# Designing a minibinder against a DinB family protein

The target, a DinB family protein from the Bacteroidota/Chlorobiota group: MTLQHYLEYFDEAMRRTTPLLKSVPPDKTDWKPTDTSFTIGQQMAHMVGAIEVYAHGIARGEWGFDSLRQRFLMNRRTPSITKEDALAKLAEFSALFRAQLQALSEEEFDRGEIFMPQLNGRVPRWRSALFFLEHHHLHKGELFMSLKVLGERVNSLTLYSPQ

The 81-residue starting binder: MSKFEEIFVQFLKDARKVLENGGTAVDLVDAIEKFVDAQEEALAESDDEDDEELKDKIVNAAFAVLEKIFKDKGFPLHTFQ

This is the structural model for those sequences.
Amino acid sequence: MTLQHYLEYFDEAMRRTTPLLKSVPPDKTDWKPTDTSFTIGQQMAHMVGAIEVYAHGIARGEWGFDSLRQRFLMNRRTPSITKEDALAKLAEFSALFRAQLQALSEEEFDRGEIFMPQLNGRVPRWRSALFFLEHHHLHKGELFMSLKVLGERVNSLTLYSPQ
Amino acid sequence: MSKFEEIFVQFLKDARKVLENGGTAVDLVDAIEKFVDAQEEALAESDDEDDEELKDKIVNAAFAVLEKIFKDKGFPLHTFQ
Repeated sequence: MTLQHYLEYFDEAMRRTTPLLKSVPPDKTDWKPTDTSFTIGQQMAHMVGAIEVYAHGIARGEWGFDSLRQRFLMNRRTPSITKEDALAKLAEFSALFRAQLQALSEEEFDRGEIFMPQLNGRVPRWRSALFFLEHHHLHKGELFMSLKVLGERVNSLTLYSPQ
Repeated sequence: MSKFEEIFVQFLKDARKVLENGGTAVDLVDAIEKFVDAQEEALAESDDEDDEELKDKIVNAAFAVLEKIFKDKGFPLHTFQ
């Protein structure tokens, strides 16, 4: 997989996230589907915040957490944000992600290895970049289902709109 | 023994049982989740300002134990969710 083809898909994936975030009712960001789930606002914060975390991790091997406690407490203390804040962070962190990866050579992306704590191992950057997309789409699906439970008018066009 | 220390001892017993039964990283994460929930509940019922510092030290110790188990077992240093 080339860096250029990856970034073309990344840009498309981020554009498709926007309609889903816009579908969030502003008065329901503190709602959660179960007692052990993130709220809607926390789901949004986790999803857009991961863009920044993976940008630094993929580009430089710097993940922003050094211990299990740091990682655990970050997730447990994830703020419940507004959809306006989520949309702003999506735009900001997508631009950061693109800039960080564009600075890589094709060789660095294809063959350059980083340590990836999520897998407890060294992987080439392209594999970590694919793992980011898996993570992002998983959380889009969780948010989509949460919106359906709330009775929002979302469907597959919300997830896959060409716009 | 303080309530916070009693909860820590229970976490150590829970983690040992997971390891003896061939448990997974998910089982250990469940154990630490239960431990942290119980610690927060105990703090919420406390009127002693020093208890927050005690809880923090105990939580640090529990995560140090968990991290050593994860490293010894080769588990990822990533929590679920």

The site centers on a target helix presenting hydrophobic L68 and F72 among positively charged R69, R71 and R76. The binder meets it with helix 2, helix 3 and a loop near its C-terminus. Every structure and outcome here is computed rather than measured. Each round is compared with the reference, the best design so far.

## Round 1: L77->I

What happens when this loop leucine becomes its isomer?

Result: Computed binding is essentially unchanged. Besides target L68, isoleucine reaches target F65, R71 and P117, forming a backbone hydrogen bond with P117. Binder V59 loses its packing and H78 its hydrogen bond, perhaps offsetting the gains. The reference stays.

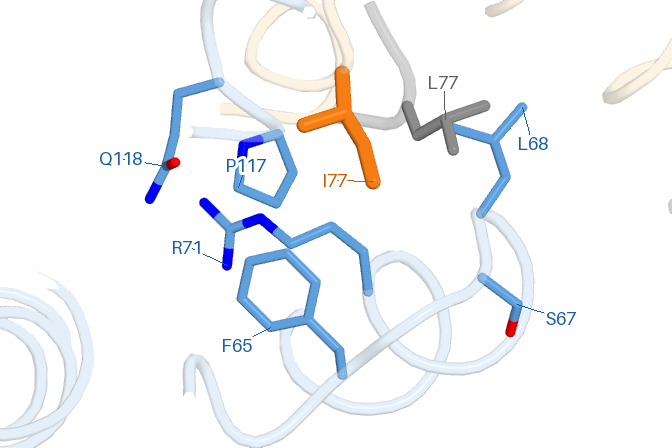
L77->I near target F65, L68, R71 and P117, with the old side chain gray, the new one orange and target residues blue. In every panel, a dashed line is a polar contact in that particular model; only those that persist from model to model count as bonds in the text.

## Round 2: D56->M

Can methionine replace an aspartate in helix 3?

Result: The predicted effect is negative. D56 forms a salt bridge with target R69, which uncharged methionine cannot do. The mutant has no reliable pose, so that explanation is tentative. We keep D56.

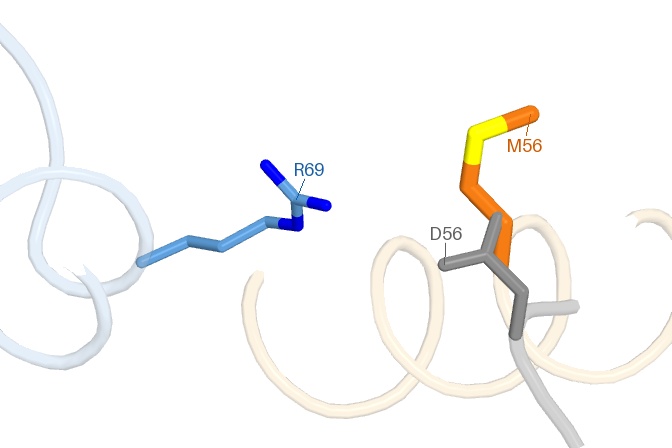
D56->M beside target R69.

## Round 3: L77->Q

How does a polar side chain fare at loop position 77?

Result: The calculation shows no real preference. Glutamine rests on target L68 as leucine does, and binder F80 picks up target N75. At this stage the position seems tolerant. L77 stays.

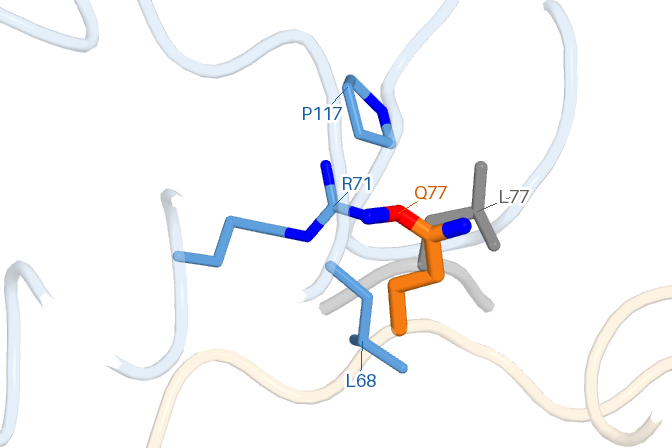
L77->Q with target L68, R71 and P117.

## Round 4: V36->Y and H78->W

What do larger aromatics in helix 2 and the loop do?

Result: This design is expected to be a much stronger binder and becomes the reference. Y36 keeps valine's contacts with target F72 and R76 and adds L73. W78 gives up histidine's hydrogen bond to target R71 but packs on R71 and Q118, and now F65 and P117. Broader nonpolar contact plausibly outweighs losing binder E40's salt bridge, though this round cannot divide the credit.

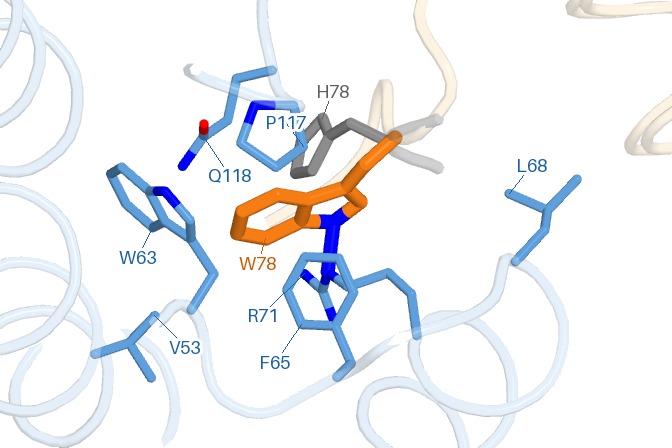
H78->W among target W63, F65, R71, P117 and Q118.

## Round 5: F70->M

What if a ring in helix 3 becomes a flexible chain?

Result: Computed binding goes up, and M70 is carried forward. F70 packs against target L68, whereas methionine only grazes L68 and N120. The benefit may be indirect, since binder N60, L77 and W78 gain packing on target R69, N120 and W63, respectively.

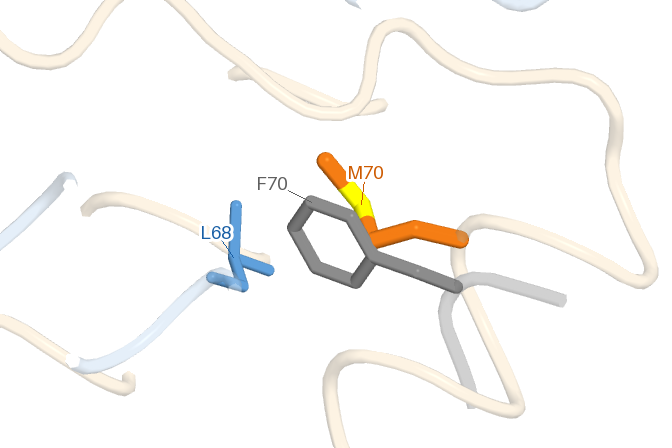
F70->M beside target L68.

## Round 6: Y36->V

What follows from restoring valine in helix 2?

Result: The reversal is disfavored by the calculation. Valine holds target F72 but loses L73 and R76, although binder E40 regains its salt bridge to R76. This isolates a contribution from tyrosine, probably its reach, and Y36 stays.

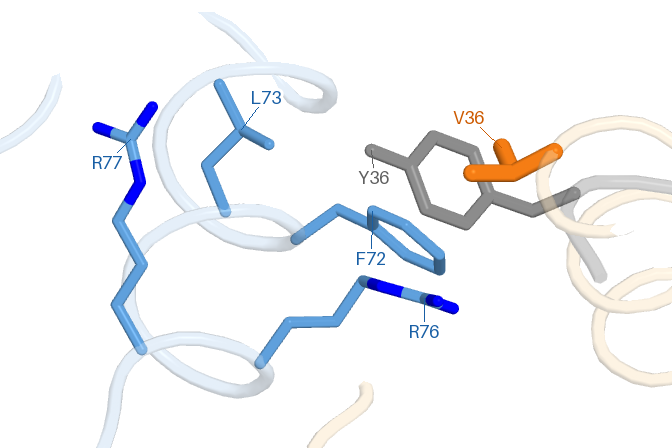
Y36->V with target F72, L73 and R76.

## Round 7: D37->G and N60->H

How does glycine in helix 2 combine with histidine in helix 3?

Result: We expect a weaker binder and keep neither. H60 preserves asparagine's hydrogen bond and packing with target R69, but binder D56 loses its salt bridge there. Glycine removes D37's bridge to target R76 and may also loosen the helix. Either mutation could be responsible.

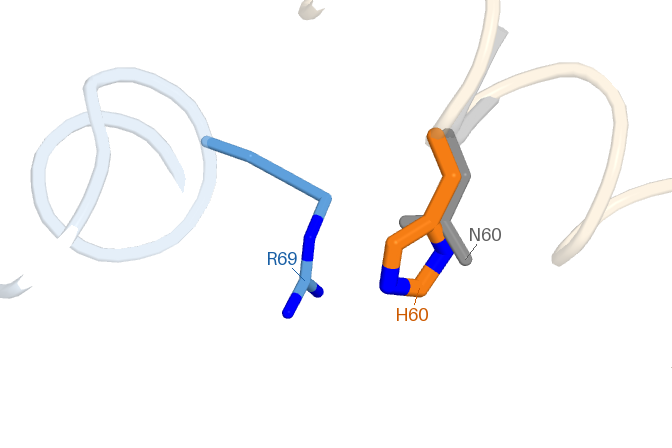
N60->H beside target R69.

## Round 8: T79->W

What does a second tryptophan do in the loop?

Result: The predicted effect is positive, giving a new reference. Threonine has no consistent target contact, while tryptophan lies against target L68 and F72. Binder F80 also gains target H46, H135 and H139, so the large ring may both cover hydrophobic surface and position its neighbor.

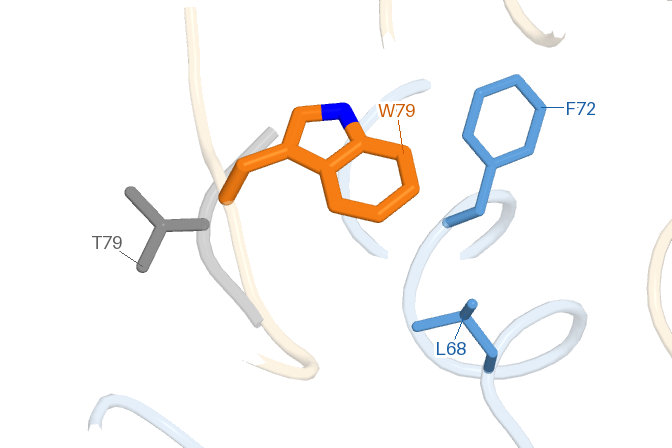
T79->W with target L68 and F72.

## Round 9: V59->Y and F80->L

Suppose helix 3 gains a ring while the loop loses one?

Result: Computed binding goes down sharply, and both are dropped. Y59 packs on target R69 as valine does, but binder N60 loses its packing there and F63 loses target L68. Of F80's target partners H46, H135, L138 and H139, leucine retains only H46. Crowding at 59 or underfilling at 80 could explain this.

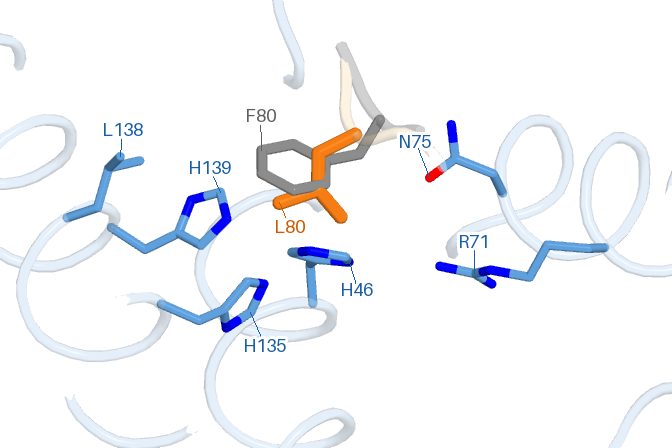
F80->L with target H46, H135, L138 and H139.

## Round 10: P76->L and F80->K

How does the binder's loop take a leucine and a lysine?

Result: The pair is strongly disfavored by the calculation, so the reference stands. Position 76 only brushes the target with either residue, while K80 loses all of phenylalanine's steady contacts. Binder F75 also loses its backbone hydrogen bond to target N120. Lysine may suit the histidine-rich patch poorly, and removing proline may relax the loop.

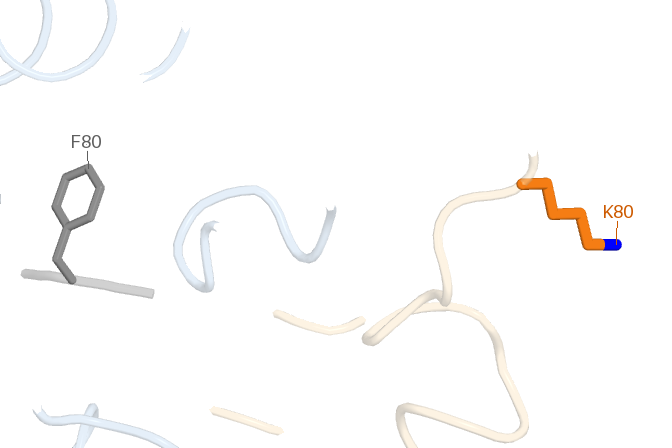
F80->K, with the old binder laid onto the new pose and no target residue close enough to draw.

## Round 11: A31->V and D37->N

What comes of adding bulk and removing a charge in helix 2?

Result: This version is expected to be a stronger binder, and both mutations join the reference. Neither A31 nor V31 steadily touches the target. N37 replaces the salt bridge to target R76 with a hydrogen bond. Binder L77 gains a backbone hydrogen bond to target R71, and W78 reaches target M74. The loop may sit better, but neither mutation can be credited alone.

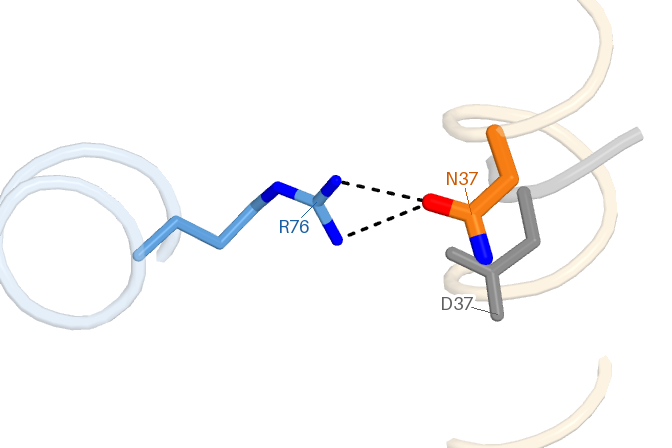
D37->N beside target R76.

## Round 12: L66->Y

How does tyrosine compare with leucine in helix 3?

Result: The predicted effect is negative, so L66 stays. Both residues pack on target L68, which now also meets binder M70 and L77. However, the two loop contacts just gained disappear, as does binder E33's salt bridge to target R76. The bulkier ring may shift the binder.

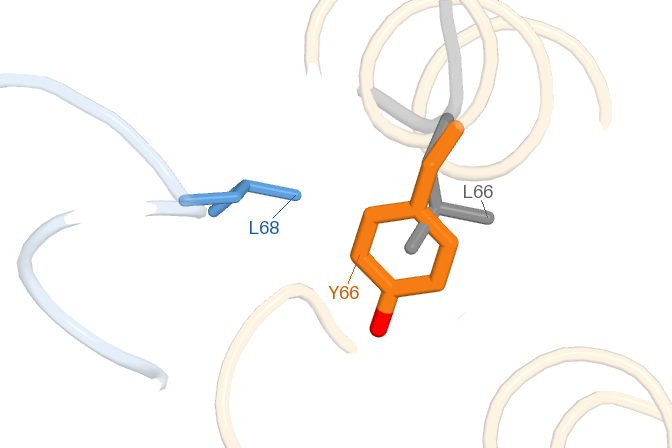
L66->Y beside target L68.

## Round 13: F63->L

Can leucine stand in for this phenylalanine in helix 3?

Result: We expect a much weaker binder and retain F63. Leucine touches the same target residues, L68, R69 and F72. Yet binder N37 loses its hydrogen bond to target R76, while D56's salt bridge and V59's packing with target R69 vanish. The ring probably sets the fit for both helices.

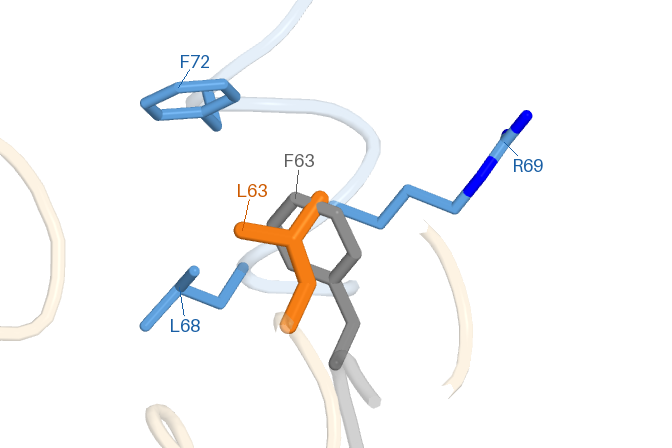
F63->L among target L68, R69 and F72.

## Round 14: E67->Q and L77->I

What do two conservative swaps, in helix 3 and the loop, add up to?

Result: Computed binding goes down steeply, and neither is kept. Q67 preserves glutamate's packing and hydrogen bond to the backbone of target L68. I77 keeps target P117 but loses F115, N120 and the backbone hydrogen bond to R71. Though neutral in round 1, isoleucine may no longer fit this loop, or the charge at 67 may matter.

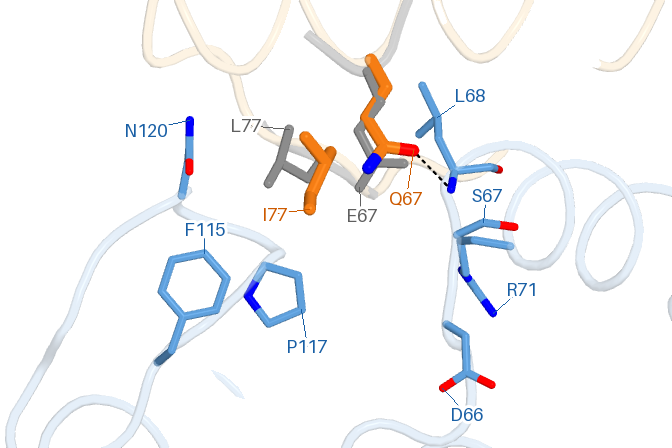
L77->I and E67->Q with target L68, R71, F115, P117 and N120.

## Round 15: I32->E and Q81->M

What about a charge in helix 2 and methionine at the C-terminus?

Result: The calculation disfavors this pair, and the reference holds. Both positions go from marginal contact to packing, E32 on target F72 and M81 on target T36, S37, F38 and N75. Binder E67 loses its hydrogen bond, and a carboxylate may suit F72 poorly. More contact does not guarantee better predicted binding.

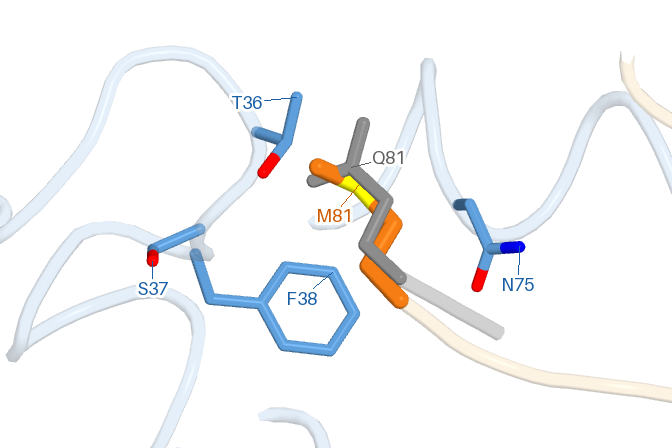
Q81->M with target T36, S37, F38 and N75.

## Round 16: V59->I and E67->I

How do two isoleucines fare in helix 3?

Result: The predicted effect is strongly negative, so both are discarded. I59 packs on target R69 like valine. I67 still touches target L68 but cannot hydrogen-bond to its backbone, and the loop loses its bond from L77 to target R71. Glutamate may help align the binder, though I59 could share the blame.

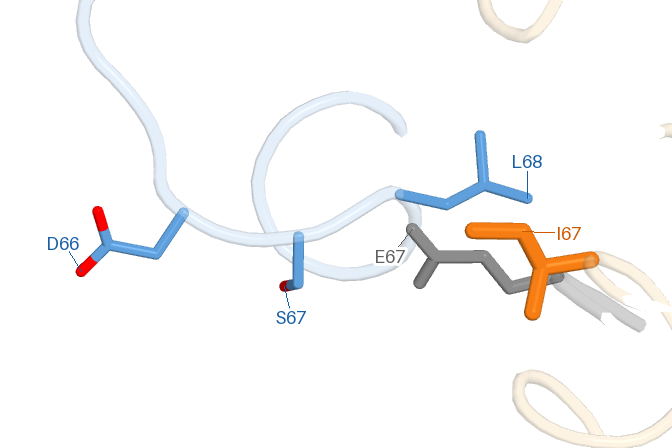
E67->I near target D66, S67 and L68.

## What this target wants

The best design comes from round 11 and carries A31->V, V36->Y, D37->N, F70->M, H78->W and T79->W. It is expected to be a much stronger binder than the start, with a confidently modelled interface.

Its sequence: MSKFEEIFVQFLKDARKVLENGGTAVDLVDVIEKFYNAQEEALAESDDEDDEELKDKIVNAAFAVLEKIMKDKGFPLWWFQ

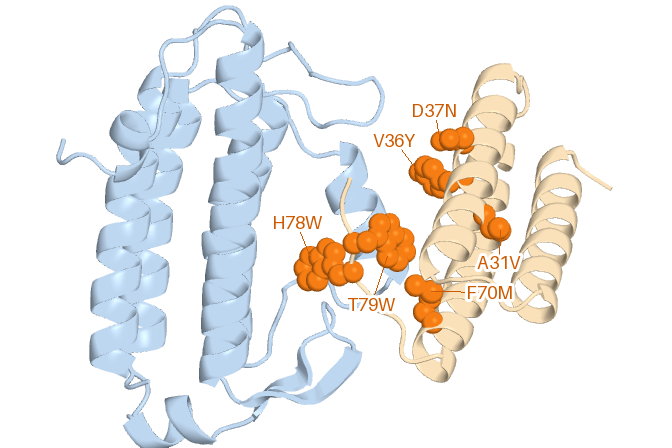
The final complex, with the target pale blue, the binder pale orange and side chains that differ from the start as orange spheres.

The predictions favor aromatics around the target's hydrophobic helix face: binder Y36 over F72 and L73, and binder F63 and W79 against L68 and F72. They also favor leucine at 66 and methionine at 70. With less isolated evidence, they support binder W78 near target F65 and P117, binder F80 on the histidine-rich patch, and L77 in the loop.

Polar partners complete the favored design. Binder D56 and N60 engage target R69, binder E33 and N37 engage target R76, and binder E67 bonds to the target backbone.

The calculations argue against smaller side chains at binder positions 36 and 63, methionine at 56 and tyrosine at 66. Enlarging V59 or replacing E67 or F80 also looks risky, although each is tested only alongside another mutation.